# Fitting a minibinder to a strand edge of a DUF882 protein

A histidine marked the binding site on the target, a DUF882 domain-containing protein from Bacillota. It sat at the end of a β-strand, just where the chain turned into a helix.

Target sequence: MRQNDIRVSENFMLYEFESPDTHEVIVHQKLIECLQKLRYKYGSTIINSGYRTLEHNKKVGGVADSQHRYGKAVDIHLKSSWTPERLADLAKECGFTGIGLYKTFVHMDIRDTPVRFDNR

The starting design was a 64-residue minibinder: DDLEQFLEILAKMLEIVEKAAKEGPSDVALRVRRRGDELEAEVEVRSPGYRFTVRILLRLLERA

The predicted pose of the binder on its target:
Amino acid sequence: MRQNDIRVSENFMLYEFESPDTHEVIVHQKLIECLQKLRYKYGSTIINSGYRTLEHNKKVGGVADSQHRYGKAVDIHLKSSWTPERLADLAKECGFTGIGLYKTFVHMDIRDTPVRFDNR
Amino acid sequence: DDLEQFLEILAKMLEIVEKAAKEGPSDVALRVRRRGDELEAEVEVRSPGYRFTVRILLRLLERA
């Protein structure tokens, strides 16, 4: 039996959000809602990173107070038919407030104070 | 069996999260942690005026 094999929305399973080191997961309802809205327009959606334990966040070079540490963020794989800017704009339309542009993915989170940053 | 009970409890906790979402603005989080024969699942609901947490810890017992 796969851990976290539980449906949390029309198109997403709980295990898609887990930290890969421990399989522990934290998700917020608003994160799932925003991501499902994005899925309806983006199509096939791959979560490169969701919840991170403290140890995993350090390992991948995340900032200490990363939204991933609290189950409030996802990094979404950038499909070749999309630009990072287009995906970032869609994320904002879907309710995400923290948006970071990277070369191969877009970081999206539900933080209180909106910010957009570019780490390409 | 024991696995079915784990899944049923998680399904009930998910129903609690969904119900909280329907009844108004709430900050609802689900935490799941499993280590070997133990399952810990927690739903936290935060709304203006109240806050509650449902936590379940289950341990699979060795069968004779």

All structures and outcomes here were computed, so they describe predicted binding and not measurements.

The binder's first strand paired with the target's, forming backbone hydrogen bonds from binder Val28, Leu30 and Val32 to target Gln29, Val27 and Val25, respectively. Side chains alternate between the two faces of a strand. On one face, binder Leu30 and Val32 met target Leu14; on the other, binder Ala29 lay against target His28 and binder Arg31 formed a salt bridge with target Glu24. The binder's first helix touched the target's N-terminal loop.

A script chose the changes. Each mutant was built from the running best and compared with it.

## The first helix and the paired strand

The first mutant, Leu10Ala, was predicted to be beneficial and became the running best. Leucine at this helix position had rested on target Ile6, whereas alanine made no steady contact, and binder Leu3 also lost its contact with target Met1. These losses did not explain the gain, although a smaller side chain may have let the helix settle more comfortably.

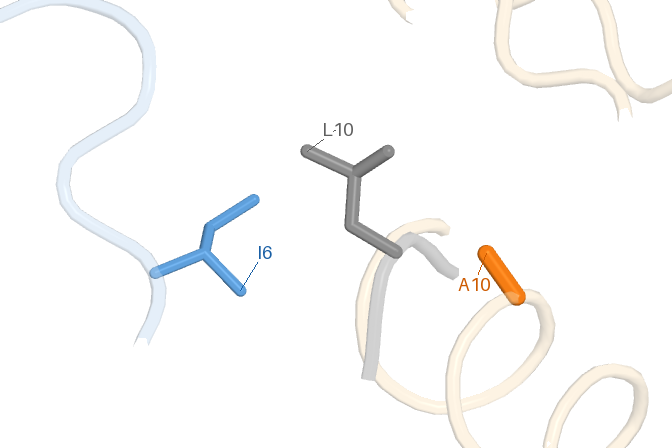
Leu10Ala beside target Ile6, with the old side chain in gray, the new one in orange and the target residue in blue. In every panel, a dashed line is a polar contact in that particular model; a bond that most other predictions lack is treated as absent in the text.

Combining Glu18Gln, Asp27Glu, Leu30Val and Val32Trp was predicted to be strongly deleterious, and the mutant was discarded. Beforehand, binder Glu18 had no steady partner, binder Asp27 hydrogen-bonded to target His28, and binder positions 30 and 32 shared target Leu14. The mutant could not be placed reliably on the target, so its contacts were unknown. Shortening one strand side chain while greatly enlarging its neighbor may have spoiled the fit, but no single change could be blamed.

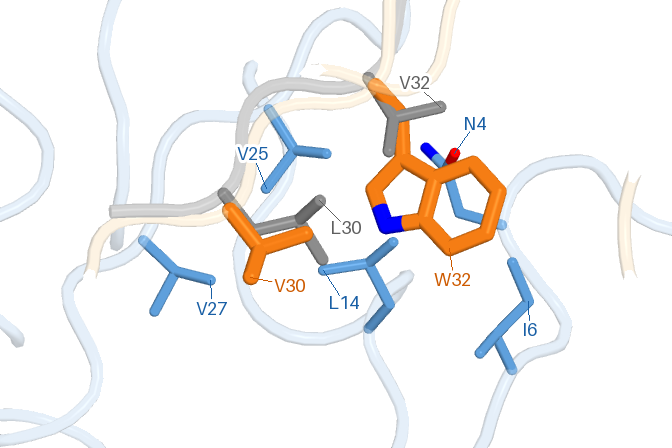
Val32Trp and Leu30Val, laid onto the earlier design's pose, with target Asn4, Ile6, Leu14, Val25 and Val27.

The next mutant carried Leu14Trp, Glu18Gln, Lys22Arg and Val28Ala. It was predicted to be strongly beneficial, and all four changes were kept. The binder's Leu14 had made no steady contact, but tryptophan reached from the helix to target Val8, Val27, Gln29 and Ile32 and hydrogen-bonded to the Val8 backbone. An indole ring suits such a site because it combines a broad nonpolar face with an NH donor.

Binder Gln18 only grazed target Val8 and Gln29, binder Arg22 remained without a partner, and binder Ala28 preserved the backbone bond to target Gln29. The helix gained contacts with target Met1 and Gln29, while the strand gave up some with target Leu14 and Gln3. Tryptophan made the most visible difference to the interface, but its contribution was not isolated.

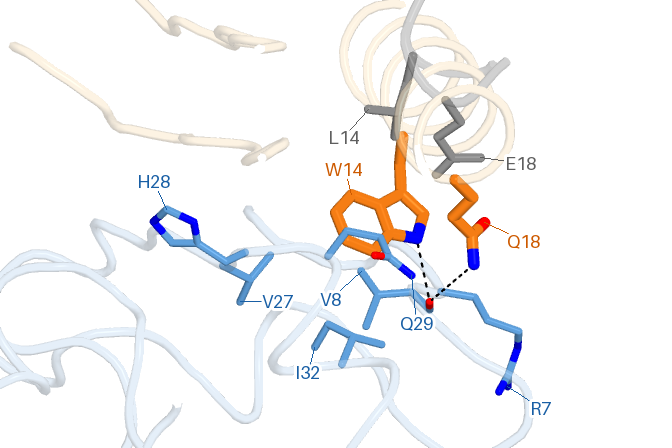
Leu14Trp and Glu18Gln with target Arg7, Val8, Val27, His28, Gln29 and Ile32.

Ala10Val, paired with Pro25Gly, was predicted to be beneficial and gave the new running best. Binder Ala10 had by now only brushed target Ile6, and valine settled against it, perhaps filling the space without leucine's longer reach. Binder loop position 25 had no steady contact before or after, though glycine's flexibility could also have mattered. Among other shifts, binder Leu30 regained target Leu14 and binder Val32 reached target Gln3, while binder Trp14 lost its hydrogen bond.

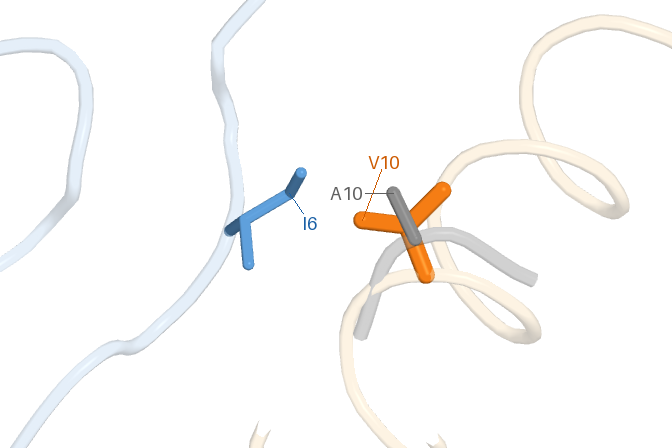
Ala10Val beside target Ile6.

## The strands and the binder's two ends

On its own, Val32Asn was predicted to be deleterious, so valine stayed. It had nestled against target Gln3, Leu14 and Val25. Asparagine kept the backbone pairing and added hydrogen bonds to target Asn4 and the Gln3 backbone, but surrendered the nonpolar packing. Polar groups must shed water to form such bonds, which probably made this a poor exchange.

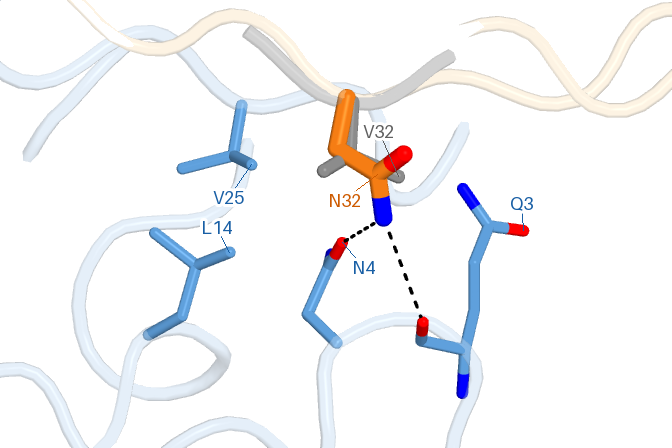
Val32Asn among target Gln3, Asn4, Leu14 and Val25.

At the binder's C-terminus, Ala64Gln was predicted to be neutral and was not retained. Neither side chain made steady contact with the target.

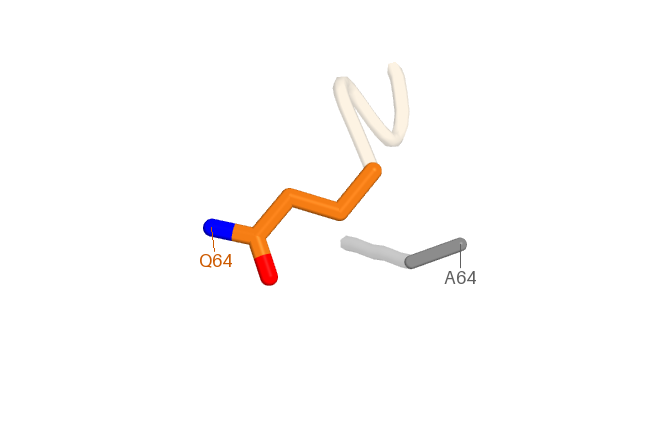
Ala64Gln, with the old binder laid onto the new pose and no target residue close enough to draw.

Leu39Trp, in the second strand, was predicted to be strongly deleterious and was dropped. Both side chains lay against target Gln3, but in the mutant binder Val32 lost its contact with that residue and binder Trp14 lost target Val8. A new salt bridge between binder Arg22 and target Glu33 did not compensate. The larger ring may have pushed the binder out of position.

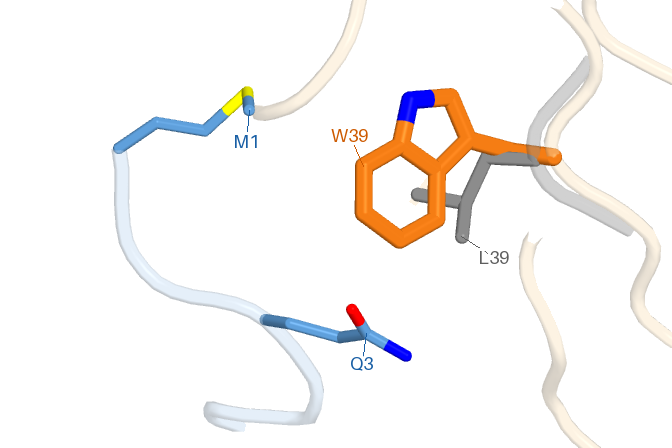
Leu39Trp near target Met1 and Gln3.

For Arg33Lys with Leu39Glu, the predicted effect was strongly deleterious, and the running best stood. Lysine lay against target Glu24 as arginine had. Glutamate scarcely reached target Gln3, and binder Val32 again lost that contact. Together with the preceding mutant, this suggested that position 39 suited a medium-sized nonpolar residue, although a cost from lysine could not be excluded.

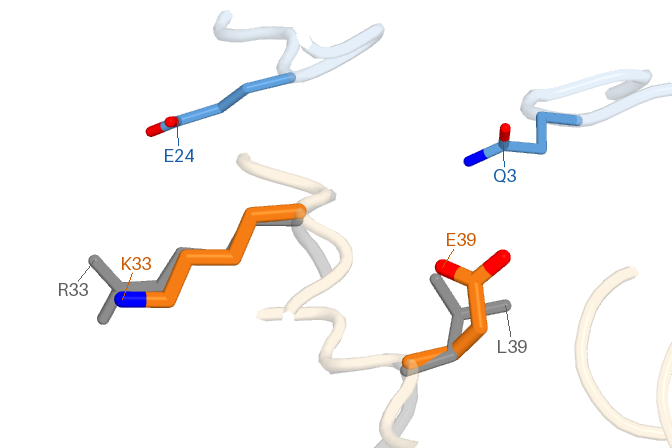
Arg33Lys and Leu39Glu with target Gln3 and Glu24.

Leu3Met and Asp27Glu together were predicted to be neutral and were not adopted. Methionine took over leucine's contact from the helix to target Met1, while glutamate lost aspartate's hydrogen bond to target His28. That bond therefore appeared dispensable.

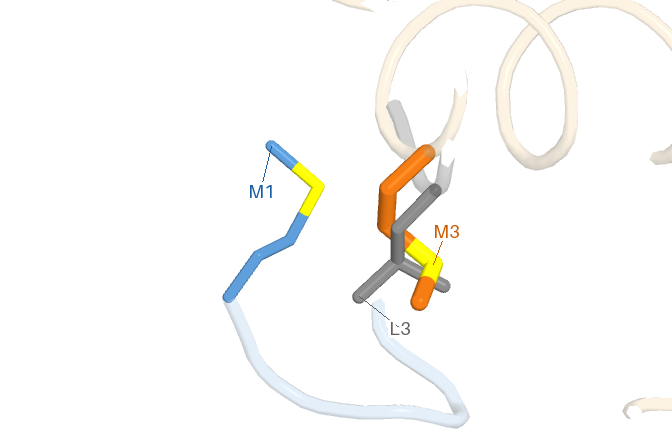
Leu3Met beside target Met1.

The mutant bearing Ala29Ser and Leu30Phe was predicted to be deleterious and was set aside. Serine stayed against target His28. Phenylalanine kept leucine's contacts and added packing against target Ile6 and Val27, but binder Trp14 lost target Val8. The ring may have crowded the space between helix and strand, though the two changes were not separated. Touching more of the target did not ensure a better prediction.

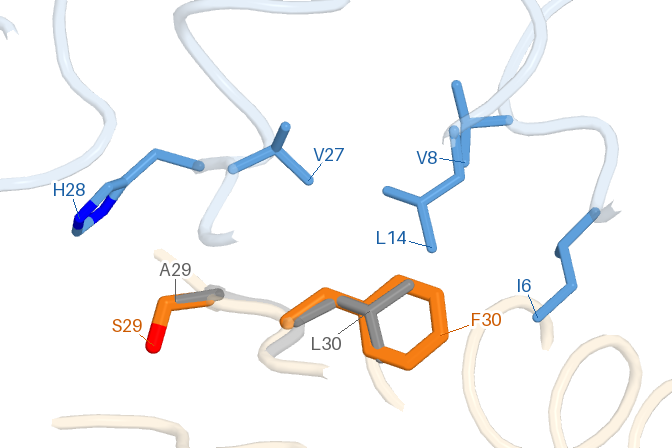
Leu30Phe and Ala29Ser with target Ile6, Val8, Leu14, Val27 and His28.

## The target's N-terminal loop and nonpolar patch

Leu7Arg with Asp27Glu was predicted to be beneficial, and both changes were carried forward. Binder Leu7 had rested on target Met1 and Ile6. Arginine lay along target Asp5 and Ile6 and hydrogen-bonded to the backbone of target Arg2. Its long stem can preserve nonpolar contact while its charged tip donates hydrogen bonds, and the nearby aspartate may have favored that charge.

Binder position 27 again lost its bond to target His28. The helix released target Met1, and binder Trp14 recovered its hydrogen bond to target Val8. The earlier neutral mutant containing Asp27Glu hinted that arginine mattered more, but neither change was tested alone.

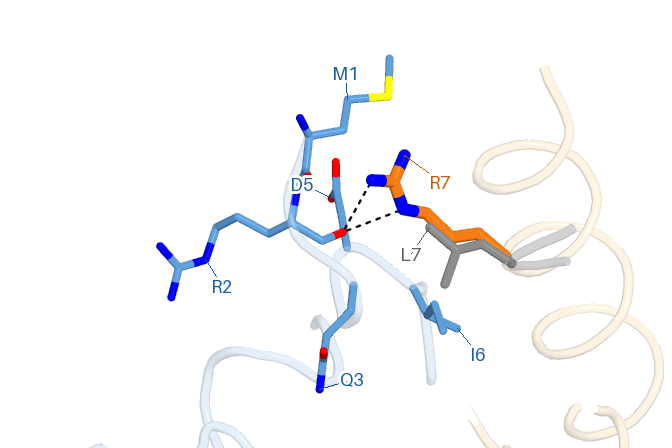
Leu7Arg with target Met1, Arg2, Gln3, Asp5 and Ile6.

Together, Ala11Val and Leu30Tyr were predicted to be strongly deleterious, and neither was kept. Binder Ala11 had lightly touched target Ile6 and Arg7, and binder Leu30 had sat against target Leu14. No trustworthy arrangement of the mutant complex emerged. Tyrosine may have forced bulk and a hydroxyl into a nonpolar space, or β-branched valine may have disturbed the helix.

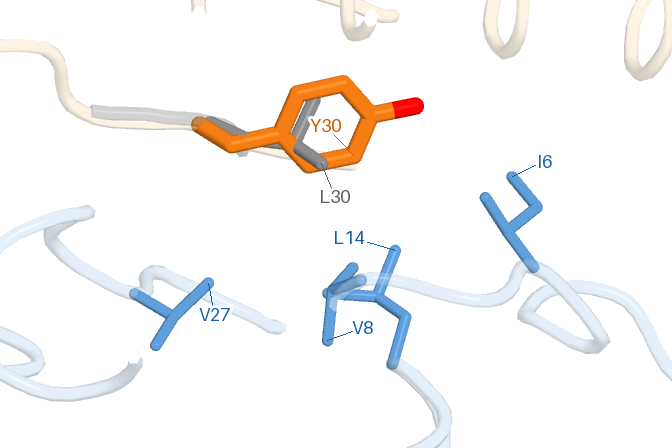
Leu30Tyr with target Ile6, Val8, Leu14 and Val27.

The prediction for Ala29Met with Val32Leu was neutral, leaving the running best unchanged. Methionine kept target His28 and extended to target Ile26. Leucine retained target Leu14 and the backbone pairing, while trading side-chain contact with target Val25 for Gln3. Position 32 thus seemed to tolerate a somewhat larger aliphatic residue.

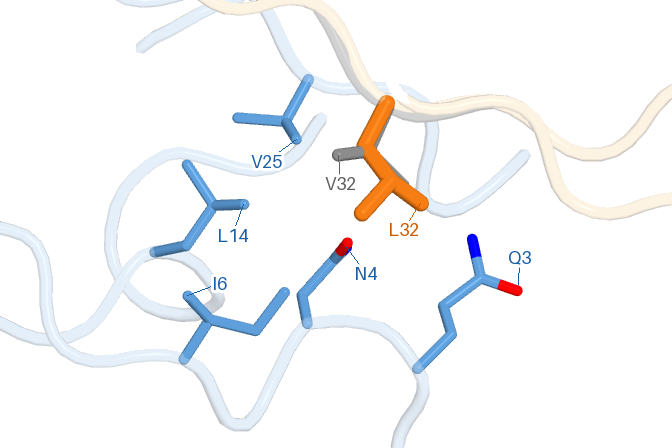
Val32Leu among target Gln3, Asn4, Ile6, Leu14 and Val25.

## The binder's loops and the rim of the interface

Glu62Pro with Ala64Gln was predicted to be neutral and was not carried forward. Both positions lay in the binder's tail, without steady target contact before or after.

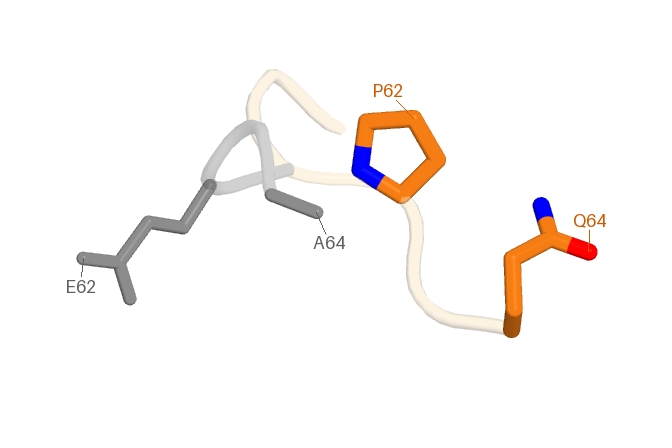
Glu62Pro and Ala64Gln, with the old binder laid onto the new pose and no target residue near enough to show.

Ala64Gln then recurred alone and was predicted to be neutral on this running best too. The terminal residue still had no partner, and alanine stayed.

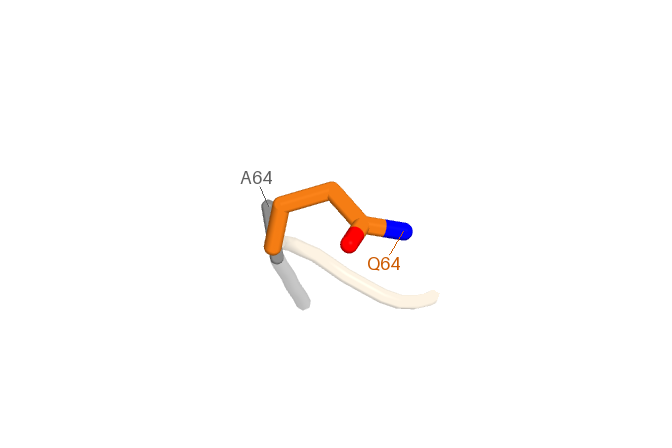
Ala64Gln, with no target residue within drawing range.

Pairing Leu61Val with Ala64Gln gave a neutral prediction, and the pair was not kept. Neither the old nor the new tail residues engaged the target, which probably explained why their size and polarity mattered so little.

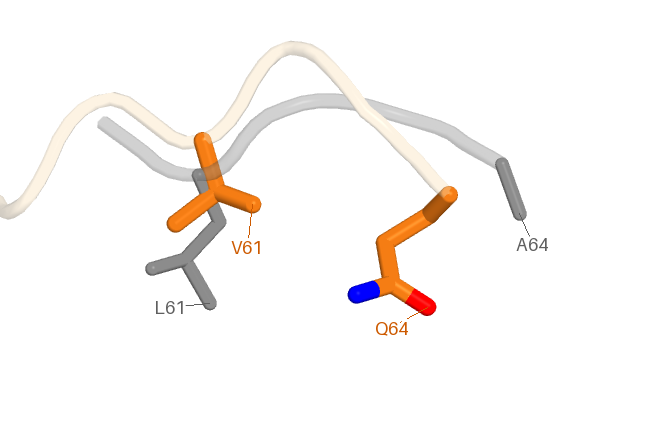
Leu61Val and Ala64Gln, with no target residue close enough to appear.

Ala29Ser with Pro48Arg was predicted to be neutral, and the running best remained. Serine lay against target His28 as alanine had, and binder loop position 48 made no steady contact in either form. Serine's apparent harmlessness here suggested that phenylalanine had caused the earlier loss with Ala29Ser and Leu30Phe.

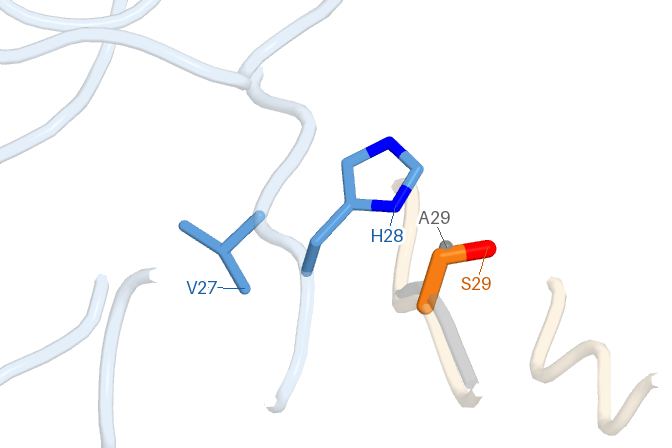
Ala29Ser beside target Val27 and His28.

## The whole interface

The overall best design was the mutant that introduced Leu7Arg and Asp27Glu: DDLEQFREIVAKMWEIVQKAAREGGSEAALRVRRRGDELEAEVEVRSPGYRFTVRILLRLLERA

It differed from the start by Leu7Arg, Leu10Val, Leu14Trp, Glu18Gln, Lys22Arg, Pro25Gly, Asp27Glu and Val28Ala. Collectively, these changes were predicted to be strongly beneficial, and the interface was modelled with confidence.

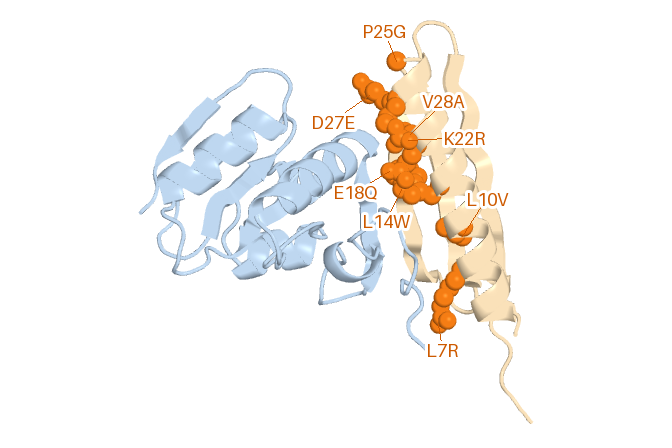
The final complex, with the target in pale blue, the binder in pale orange and side chains that differ from the start as orange spheres.

The predictions favored a binder strand that paired through positions 28, 30 and 32 with the backbone of target Gln29, Val27 and Val25. Leucine at 30 and valine or leucine at 32 covered target Leu14. On the opposite face, binder Arg31 met target Glu24, a salt bridge that no change tested, while position 29 tolerated alanine, serine or methionine beside target His28. Leucine at binder position 39 suited target Gln3.

Along the helix, the favored combination placed arginine at 7 and valine at 10 against target Ile6. Tryptophan at 14 and glutamine at 18 both lay against target Gln29 and hydrogen-bonded to the backbone of target Val8.

The predictions argued against polar asparagine at 32 and bulky tryptophan at 39. Less directly, because other changes accompanied them, they also disfavored aromatic residues or valine at 30, tryptophan at 32 and glutamate at 39. Changes to the binder's tail offered no predicted gain.